# Substitutions in a minibinder against phosphoribosyl-AMP cyclohydrolase

The target is phosphoribosyl-AMP cyclohydrolase from Actinomycetota.

Target sequence: MNELEEGTRLTLDFDKLAGVAATGARVVPVVLQDAGSGEVLFIGYANDQALKATLEERIAVLWSTSRNELWRKGATSGDVLALVDVRVNCEQNSLLYLVDRTTGGACHTNLPSGEARPTCYYRSVTDETTLRHLLQ

Starting binder sequence: GKVKPSFIKALKFLLKAFVKALKAGDPKEAEAAYKPFARFLKKVYGLDPKQAKKAAYAFAEVYGDRVKELTNKDYEKIIKYVKGQ

Co-folded model of the target and the binder:
């Protein structure tokens, strides 16, 4: 596995949003949350095409700003996030996808067992330089 | 067993991709669509690899052109059948 995804050193990419803006992509951030447990799974981006696809297909569809294309979450792995509801914040500049984790997985990274991680937030920030893996 | 109603949407998405790949006639494309569908069937319904293969092709054969019409009862019948065989 790579150090960024599996390591214990905090290395936040503060340039990410500036990079997204530089692509000219017309997107809003999207929070994905498990409808049953309330667990936050990950954050992505959506444009009008991704939102339309999500509503039509009833699965989580995002926009890949790095690939400049639709990203149907779980299409390759089978860890598809089944849509329960789509919500918007007060200023309408972010989305919330309430979803069901059909296979239990939500992240492209794996537990030591080989199972997809149930959330991308599997590491806790313990100080300015250090991460601690959460058991799950 | 029963699954949440929302799971049928994930099943329909994966089945549609698998059917499309089968109609294209390209073995690599068919395998690429089969893998995620089979994995979904295994994890959601507790199927072993042979049961998942039988279920995947049964879904494609019975409901290939009519994926939108697939209901919870329809897929439960197929799952029950492959588990009983």
């Amino acid at each position: 596995m790579n150090e960024l995804e599996e390591g214990t050193r905090l290395t936040l990419d503060f340039d990410k949003l500036a990079g997204v803006a530089a692509t000219g992509a017309r997107v809003v951030p999207v929070v994905l949350q498990d409808a049953g447990s309330g667990e936050v799974l990950f954050i992505g981006y959506a444009n009008d095409q991704a939102l339309k696809a999500t509503l039509e297909e009833r699965i989580a569809v995002l926009w890949s700003t790095s690939r400049n294309e639709l990203w149907r979450k779980g299409a390759t792995s089978g860890d598809v996030l089944a849509l329960v509801d789509v919500r918007v914040n007060c200023e309408q500049n972010s989305l919330l996808y309430l979803v069901d984790r059909t296979t239990g997985g939500a992240c492209h990274t794996n537990l030591p067992s080989g199972e997809a991680r149930p959330t991308c937030y599997y590491r806790s920030v313990t100080d300015e330089t250090t991460l601690r893996h959460l058991l799950q | 067993g029963k699954v949440k109603p929302s799971f049928i949407k994930a099943l329909k998405f994966l089945l549609k991709a698998f059917v499309k790949a089968l109609k294209a006639g390209d073995p690599k494309e068919a395998e690429a669509a089969y893998k995620p569908f089979a994995r979904f069937l295994k994890k959601v319904y507790g199927l072993d690899p042979k049961q998942a293969k039988k279920a995947a092709y049964a879904f494609a054969e019975v409901y290939g052109d009519r994926v939108k019409e697939l209901t919870n009862k329809d897929y439960e019948k197929i799952i029950k059948y492959v588990k009983g065989q």

All structures and effects on binding described here are computed, not measured.

## Phe7 to Val, Phe40 to Arg

In the starting binder, the first reference, Phe7 rests against target Asp100 and Thr102, and Phe40 also meets Thr102. The mutant ranks far worse. It has no reliable docked position, possibly because a smaller residue and a charged one together disrupt the packing around Thr102.

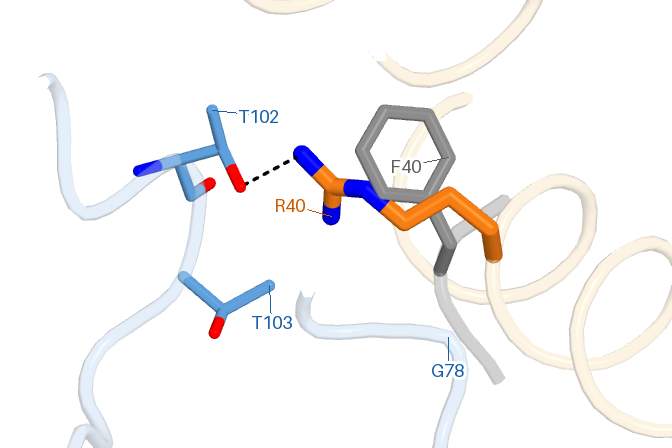
Phe40 to Arg, with the old side chain in gray, the new one in orange, and target Gly78, Thr102 and Thr103 in blue. Dashes in these pictures mark polar contacts in a single prediction; a bond that most other predictions lack is treated as absent in the text.

## Phe7 to Arg, Phe13 to Ile

Binder Phe7 covers target Asp100 and Thr102, while Phe13 spans target Ile59, Arg72, Ala75 and Val80. Computed binding goes down sharply. No convincing complex forms, suggesting that at least one of these rings anchors the first helix.

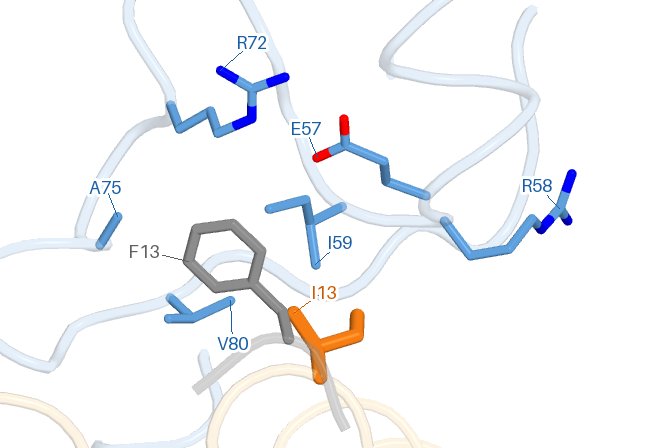
Phe13 to Ile, with target Ile59, Arg72, Ala75 and Val80.

## Arg39 to Gln, Lys43 to Asn

On the binder's second helix, Arg39 hydrogen-bonds to the target Ser77 backbone and pairs with Asp79; binder Lys43 contacts target Thr103 and pairs with Glu115. The predicted effect is strongly negative. Placement becomes uncertain, perhaps because neutral amides cannot form salt bridges.

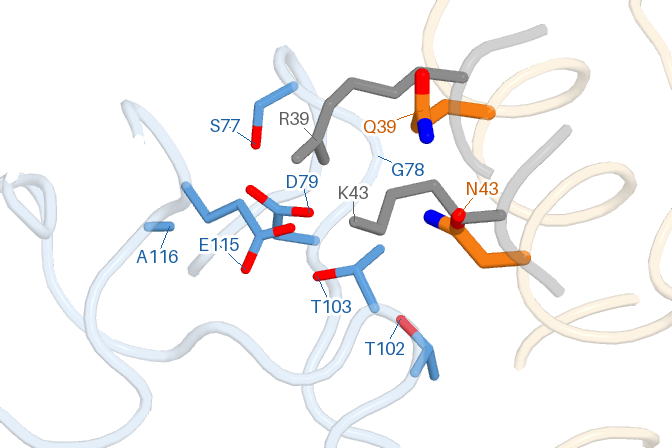
Arg39 to Gln and Lys43 to Asn, with target Ser77, Asp79, Thr103 and Glu115.

## Phe13 to Leu, Phe40 to Tyr

Binder Phe13 occupies the target patch around Ile59 and Val80, and Phe40 lies against target Thr102. This mutant greatly underperforms in silico. Even these conservative substitutions leave no dependable pose, so one or both sites may be sensitive to side-chain shape.

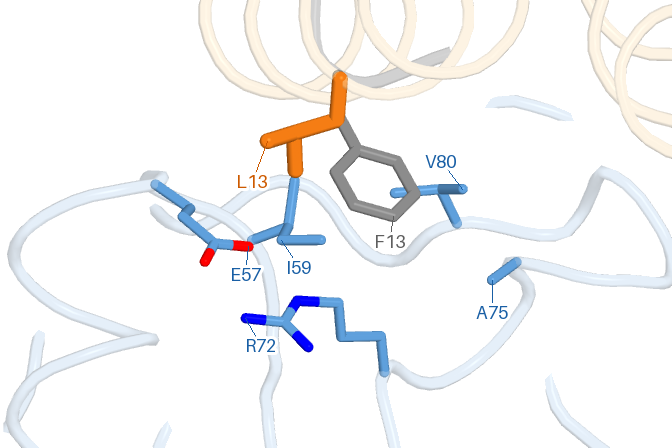
Phe13 to Leu, overlaid on the reference pose, with target Ile59, Arg72, Ala75 and Val80.

## Ile8 to Phe, Lys9 to Tyr

In the binder's first helix, Ile8 has no persistent target contact and Lys9 leans on target Arg58. The mutant ranks far better and becomes the reference. Phe8 stays off the interface, while Tyr9 keeps the Arg58 contact. Replacing a positive charge beside arginine with an aromatic ring plausibly helps, although neither substitution is tested alone.

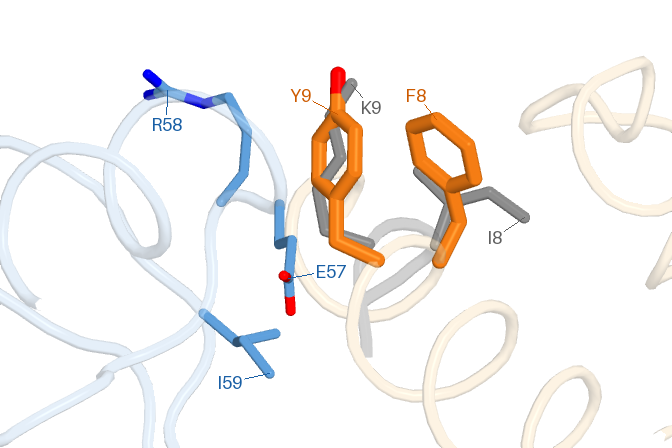
Lys9 to Tyr and Ile8 to Phe, with target Glu57, Arg58 and Ile59.

## Phe13 to Val, Val44 to Tyr

Binder Phe13 contacts target Ile59, Arg72, Ala75 and Val80, and Val44 touches target Thr102. The pair is predicted to be very harmful. The binder cannot be placed with confidence; valine may underfill one site, or tyrosine may crowd the other.

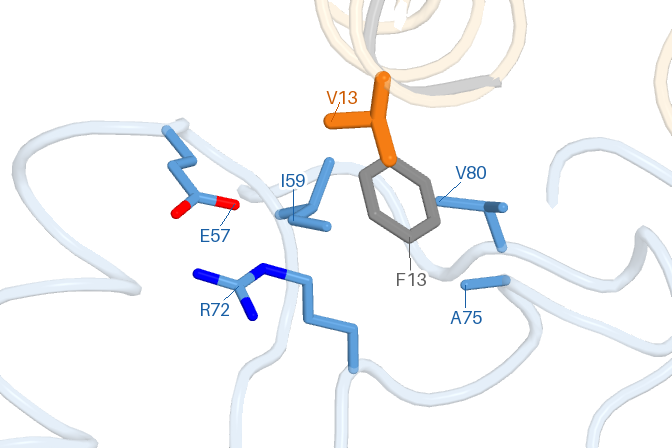
Phe13 to Val, with target Ile59, Arg72, Ala75 and Val80.

## Phe7 to Asn, Lys43 to Val

Binder Phe7 sits on target Asp100 and Thr102, while Lys43 reaches target Thr103 and Glu115. Computed binding goes down steeply. Asn7 only grazes Thr102, and Val43 keeps Thr103 but loses the salt bridge. These losses apparently outweigh new packing of binder Ser6 and Ala10 against target Asp100 and Thr102, respectively.

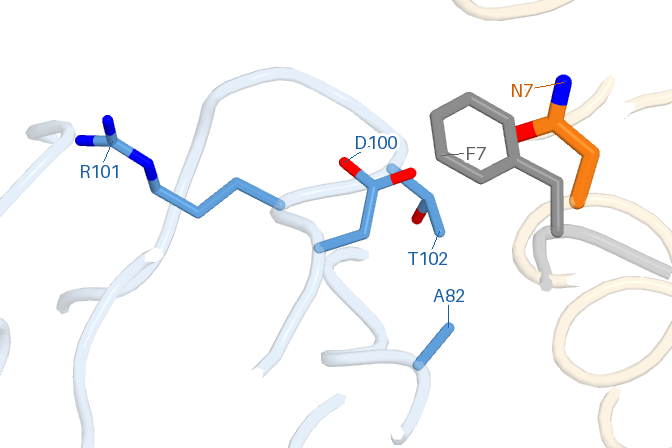
Phe7 to Asn, with target Asp100 and Thr102.

## Phe7 to Tyr, Glu31 to Lys

Binder Phe7 touches target Asp100 and Thr102, whereas Glu31 has no stable target partner. The substitutions are predicted to be harmless, but bring no gain and are not kept. Tyr7 preserves both contacts, suggesting room for a hydroxyl on the ring. Binder Arg39 loses an additional salt bridge it had to target Glu115.

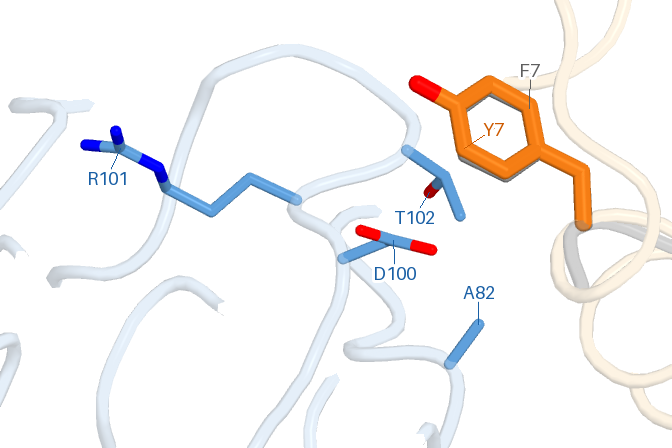
Phe7 to Tyr, with target Asp100 and Thr102.

## Ala17 to Gln, Arg39 to Lys

Binder Ala17 makes no lasting target contact; Arg39 engages the target Ser77 backbone, Asp79 and Glu115. The mutant outperforms the reference in silico and replaces it. Gln17 packs against target Ala75 and hydrogen-bonds to its backbone, while Lys39 retains only the Asp79 salt bridge in this model. Glutamine's longer reach may account for the gain.

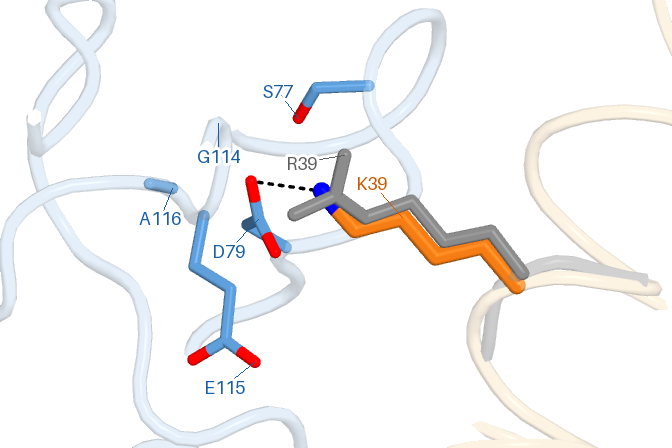
Arg39 to Lys, with target Ser77, Asp79 and Glu115.

## Leu14 to Gln, Pro36 to Leu

Binder Leu14 meets target Val80, and Pro36 nestles against target Ala75 and Thr76. The predicted effect is heavily negative. Gln14 merely brushes target Gly78 and Val80, Leu36 shifts to target Thr76 through Gly78, and binder Ala10 loses Val80. Reduced nonpolar cover of Val80 is a plausible cost, despite contacts gained elsewhere.

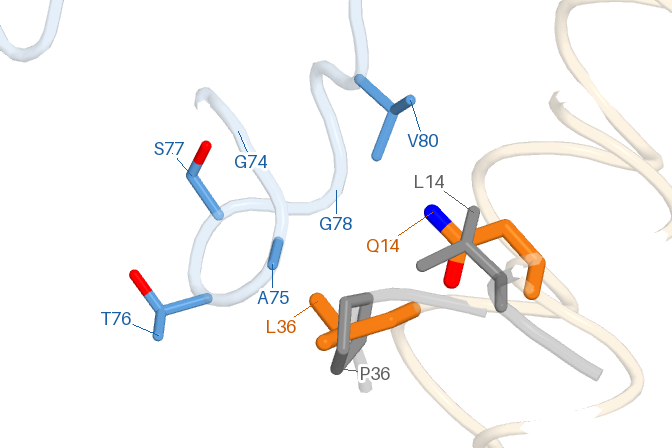
Pro36 to Leu and Leu14 to Gln, with target Gly74 through Gly78 and Val80.

## Lys4 to Tyr, Ala10 to Leu

Binder Lys4, in a loop, forms a salt bridge with target Asp100, and Ala10 sits against target Val80. This mutant ranks much worse. No trustworthy pose emerges, which could reflect the lost charge pair, crowding by leucine, or both.

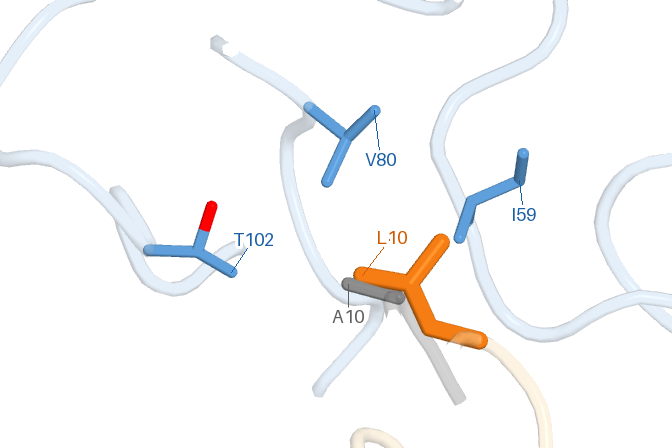
Ala10 to Leu, with target Ile59, Val80 and Thr102.

## Ser6 to Arg, Phe8 to Ile

Binder Ser6 hydrogen-bonds to target Asp100; Phe8, which reverts here, has no consistent target contact. Computed binding goes up, and both substitutions are carried forward. Arg6 forms a salt bridge with Asp100 and lies along target Ala82 and Val84, while Ile8 stays clear. Arginine's combination of charge and length probably suits this partly acidic, partly nonpolar surface.

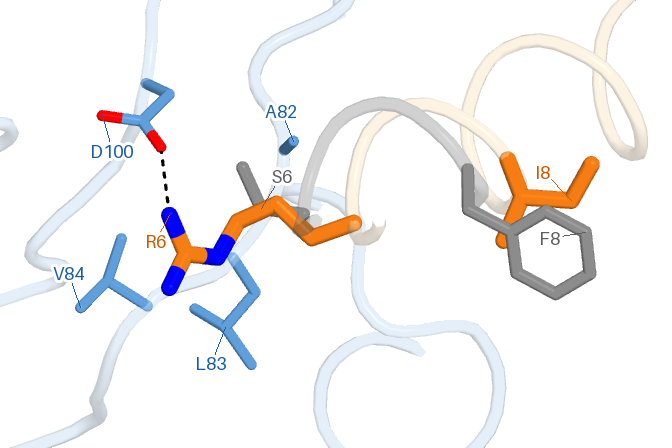
Ser6 to Arg and Phe8 to Ile, with target Ala82, Val84 and Asp100.

## Lys39 to Ile, Lys43 to Asn

In this reference, binder Lys39 engages the target Ser77 backbone and Asp79, and Lys43 meets target Thr103 and Glu115. The mutant underperforms in silico. Ile39 scarcely reaches Ser77 and Thr103, and Asn43 keeps only Thr103. Lost charge pairing is the likely cause.

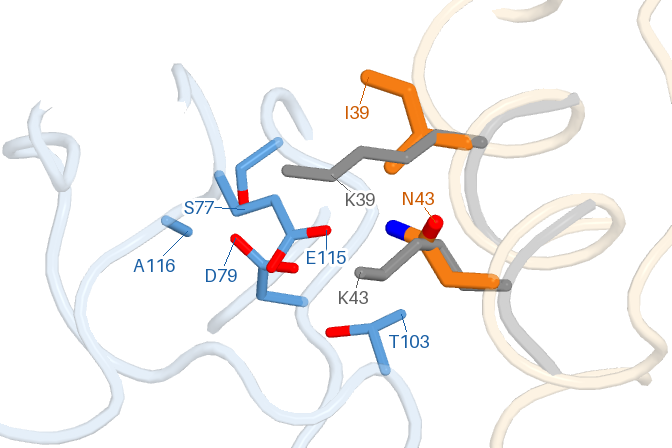
Lys39 to Ile and Lys43 to Asn, with target Ser77, Asp79, Thr103 and Glu115.

## Pro36 to His, Phe40 to Asn

Binder Pro36 contacts target Ala75 and Thr76, and Phe40 covers target Thr102. Together the substitutions are predicted to be severely harmful. His36 hydrogen-bonds to the target backbone at Thr76 and Ser77, and Asn40 at Gly78, but binder Gln17 loses Ala75 and binder Val44 loses Thr102. The new hydrogen bonds seem a poor exchange for the original fit.

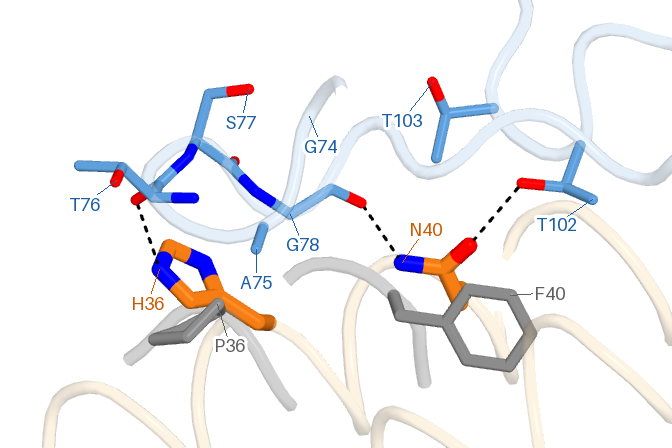
Pro36 to His and Phe40 to Asn, with target Gly74 through Gly78 and Thr102.

## Arg6 to Ser, Pro36 to Arg

Binder Arg6 spans target Ala82, Val84 and Asp100, while Pro36 adjoins target Ala75 and Thr76. The predicted effect is negative. Ser6 gives up Val84 and trades the salt bridge for a hydrogen bond. Arg36 bonds to the Ala75 backbone, but binder Gln17 loses its hold there, so either substitution could be responsible.

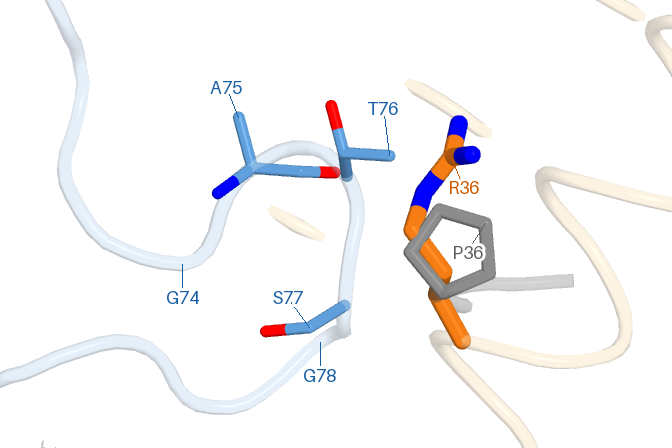
Pro36 to Arg, with target Gly74 through Gly78.

## Pro36 to Tyr, Val44 to Leu

Binder Pro36 rests on target Ala75 and Thr76, and Val44 on target Thr102 and Thr103. Computed binding goes down. Tyr36 adds a contact with target Ser77, but Leu44 only skims Thr102. The larger side chains may keep the second helix from seating closely.

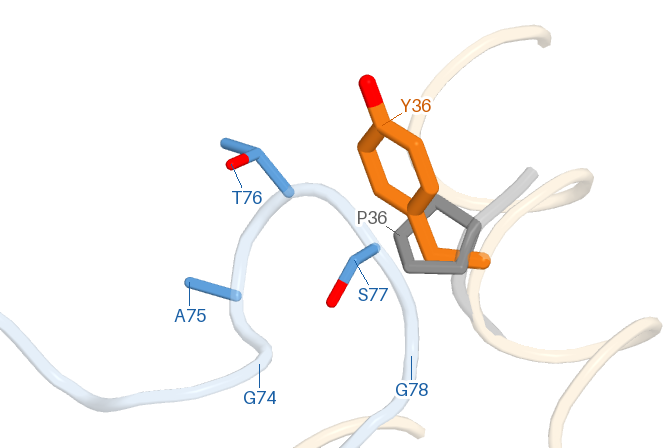
Pro36 to Tyr, with target Ala75, Thr76 and Ser77.

## Phe7 to Tyr, Lys39 to Gln

Binder Phe7 now touches target Thr102, and Lys39 bonds to target Ser77 and Asp79. The mutant ranks about level with the reference, which is retained. Tyr7 contacts both target Asp100 and Thr102, while Gln39 keeps just a faint touch on Ser77. The Asp79 salt bridge thus appears dispensable, unless tyrosine offsets its loss.

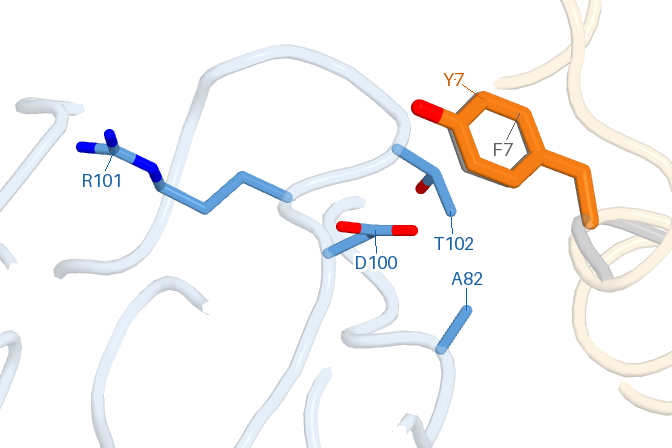
Phe7 to Tyr, with target Ala82, Asp100 and Thr102.

## Arg6 to Ile, Phe13 to Val

Binder Arg6 engages target Ala82, Val84 and Asp100, and Phe13 covers target Ile59, Arg72, Ala75 and Val80. The mutant ranks worse. Ile6 touches Ala82 and Asp100 without a salt bridge, and Val13 reaches only Ile59. Extra packing by binder Leu14 apparently does not compensate.

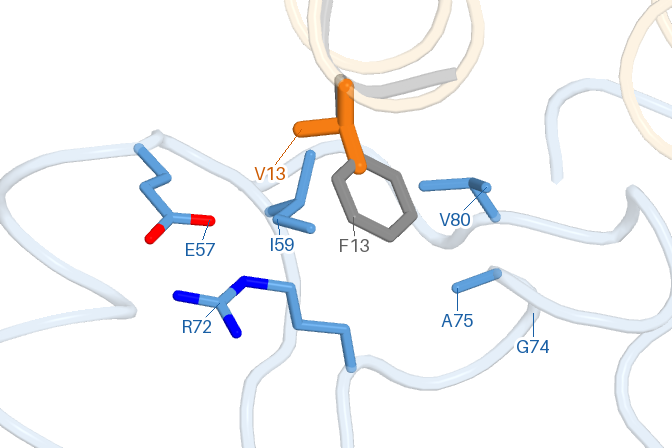
Phe13 to Val, with target Ile59, Arg72, Ala75 and Val80.

## The final design and what the predictions favor

The best design carries Ser6 to Arg, Lys9 to Tyr, Ala17 to Gln and Arg39 to Lys. It ranks far better than the start, and its interface is confidently predicted.

Final binder sequence: GKVKPRFIYALKFLLKQFVKALKAGDPKEAEAAYKPFAKFLKKVYGLDPKQAKKAAYAFAEVYGDRVKELTNKDYEKIIKYVKGQ

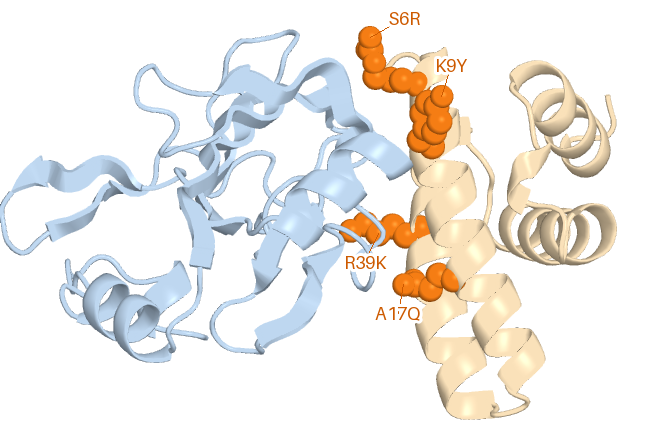
The final complex, with the target in pale blue, the binder in pale orange, and side chains that differ from the start as orange spheres.

On the binder's first helix, the predictions favor three aromatic residues: Phe13 over target Ile59, Arg72, Ala75 and Val80; Phe or Tyr at position 7 against target Thr102; and Tyr9 beside target Arg58. Small Ala10 and nonpolar Leu14 cover target Val80, while Gln17 reaches the target Ala75 backbone. On the second helix, they favor compact Pro36 against target Ala75 and Thr76, with Phe40 and Val44 around target Thr102.

Positive charges are favored opposite the target's acids: binder Lys4 and Arg6 at Asp100, binder Lys43 at Glu115 and, less strictly, binder Lys39 at Asp79.

The predictions disfavor mutants that remove the ring at binder position 7 or 13, enlarge position 10, 36 or 44, make position 14 or 40 more polar, or neutralize position 43. Because the substitutions come in pairs, these preferences are inferences, firmest where several mutants agree.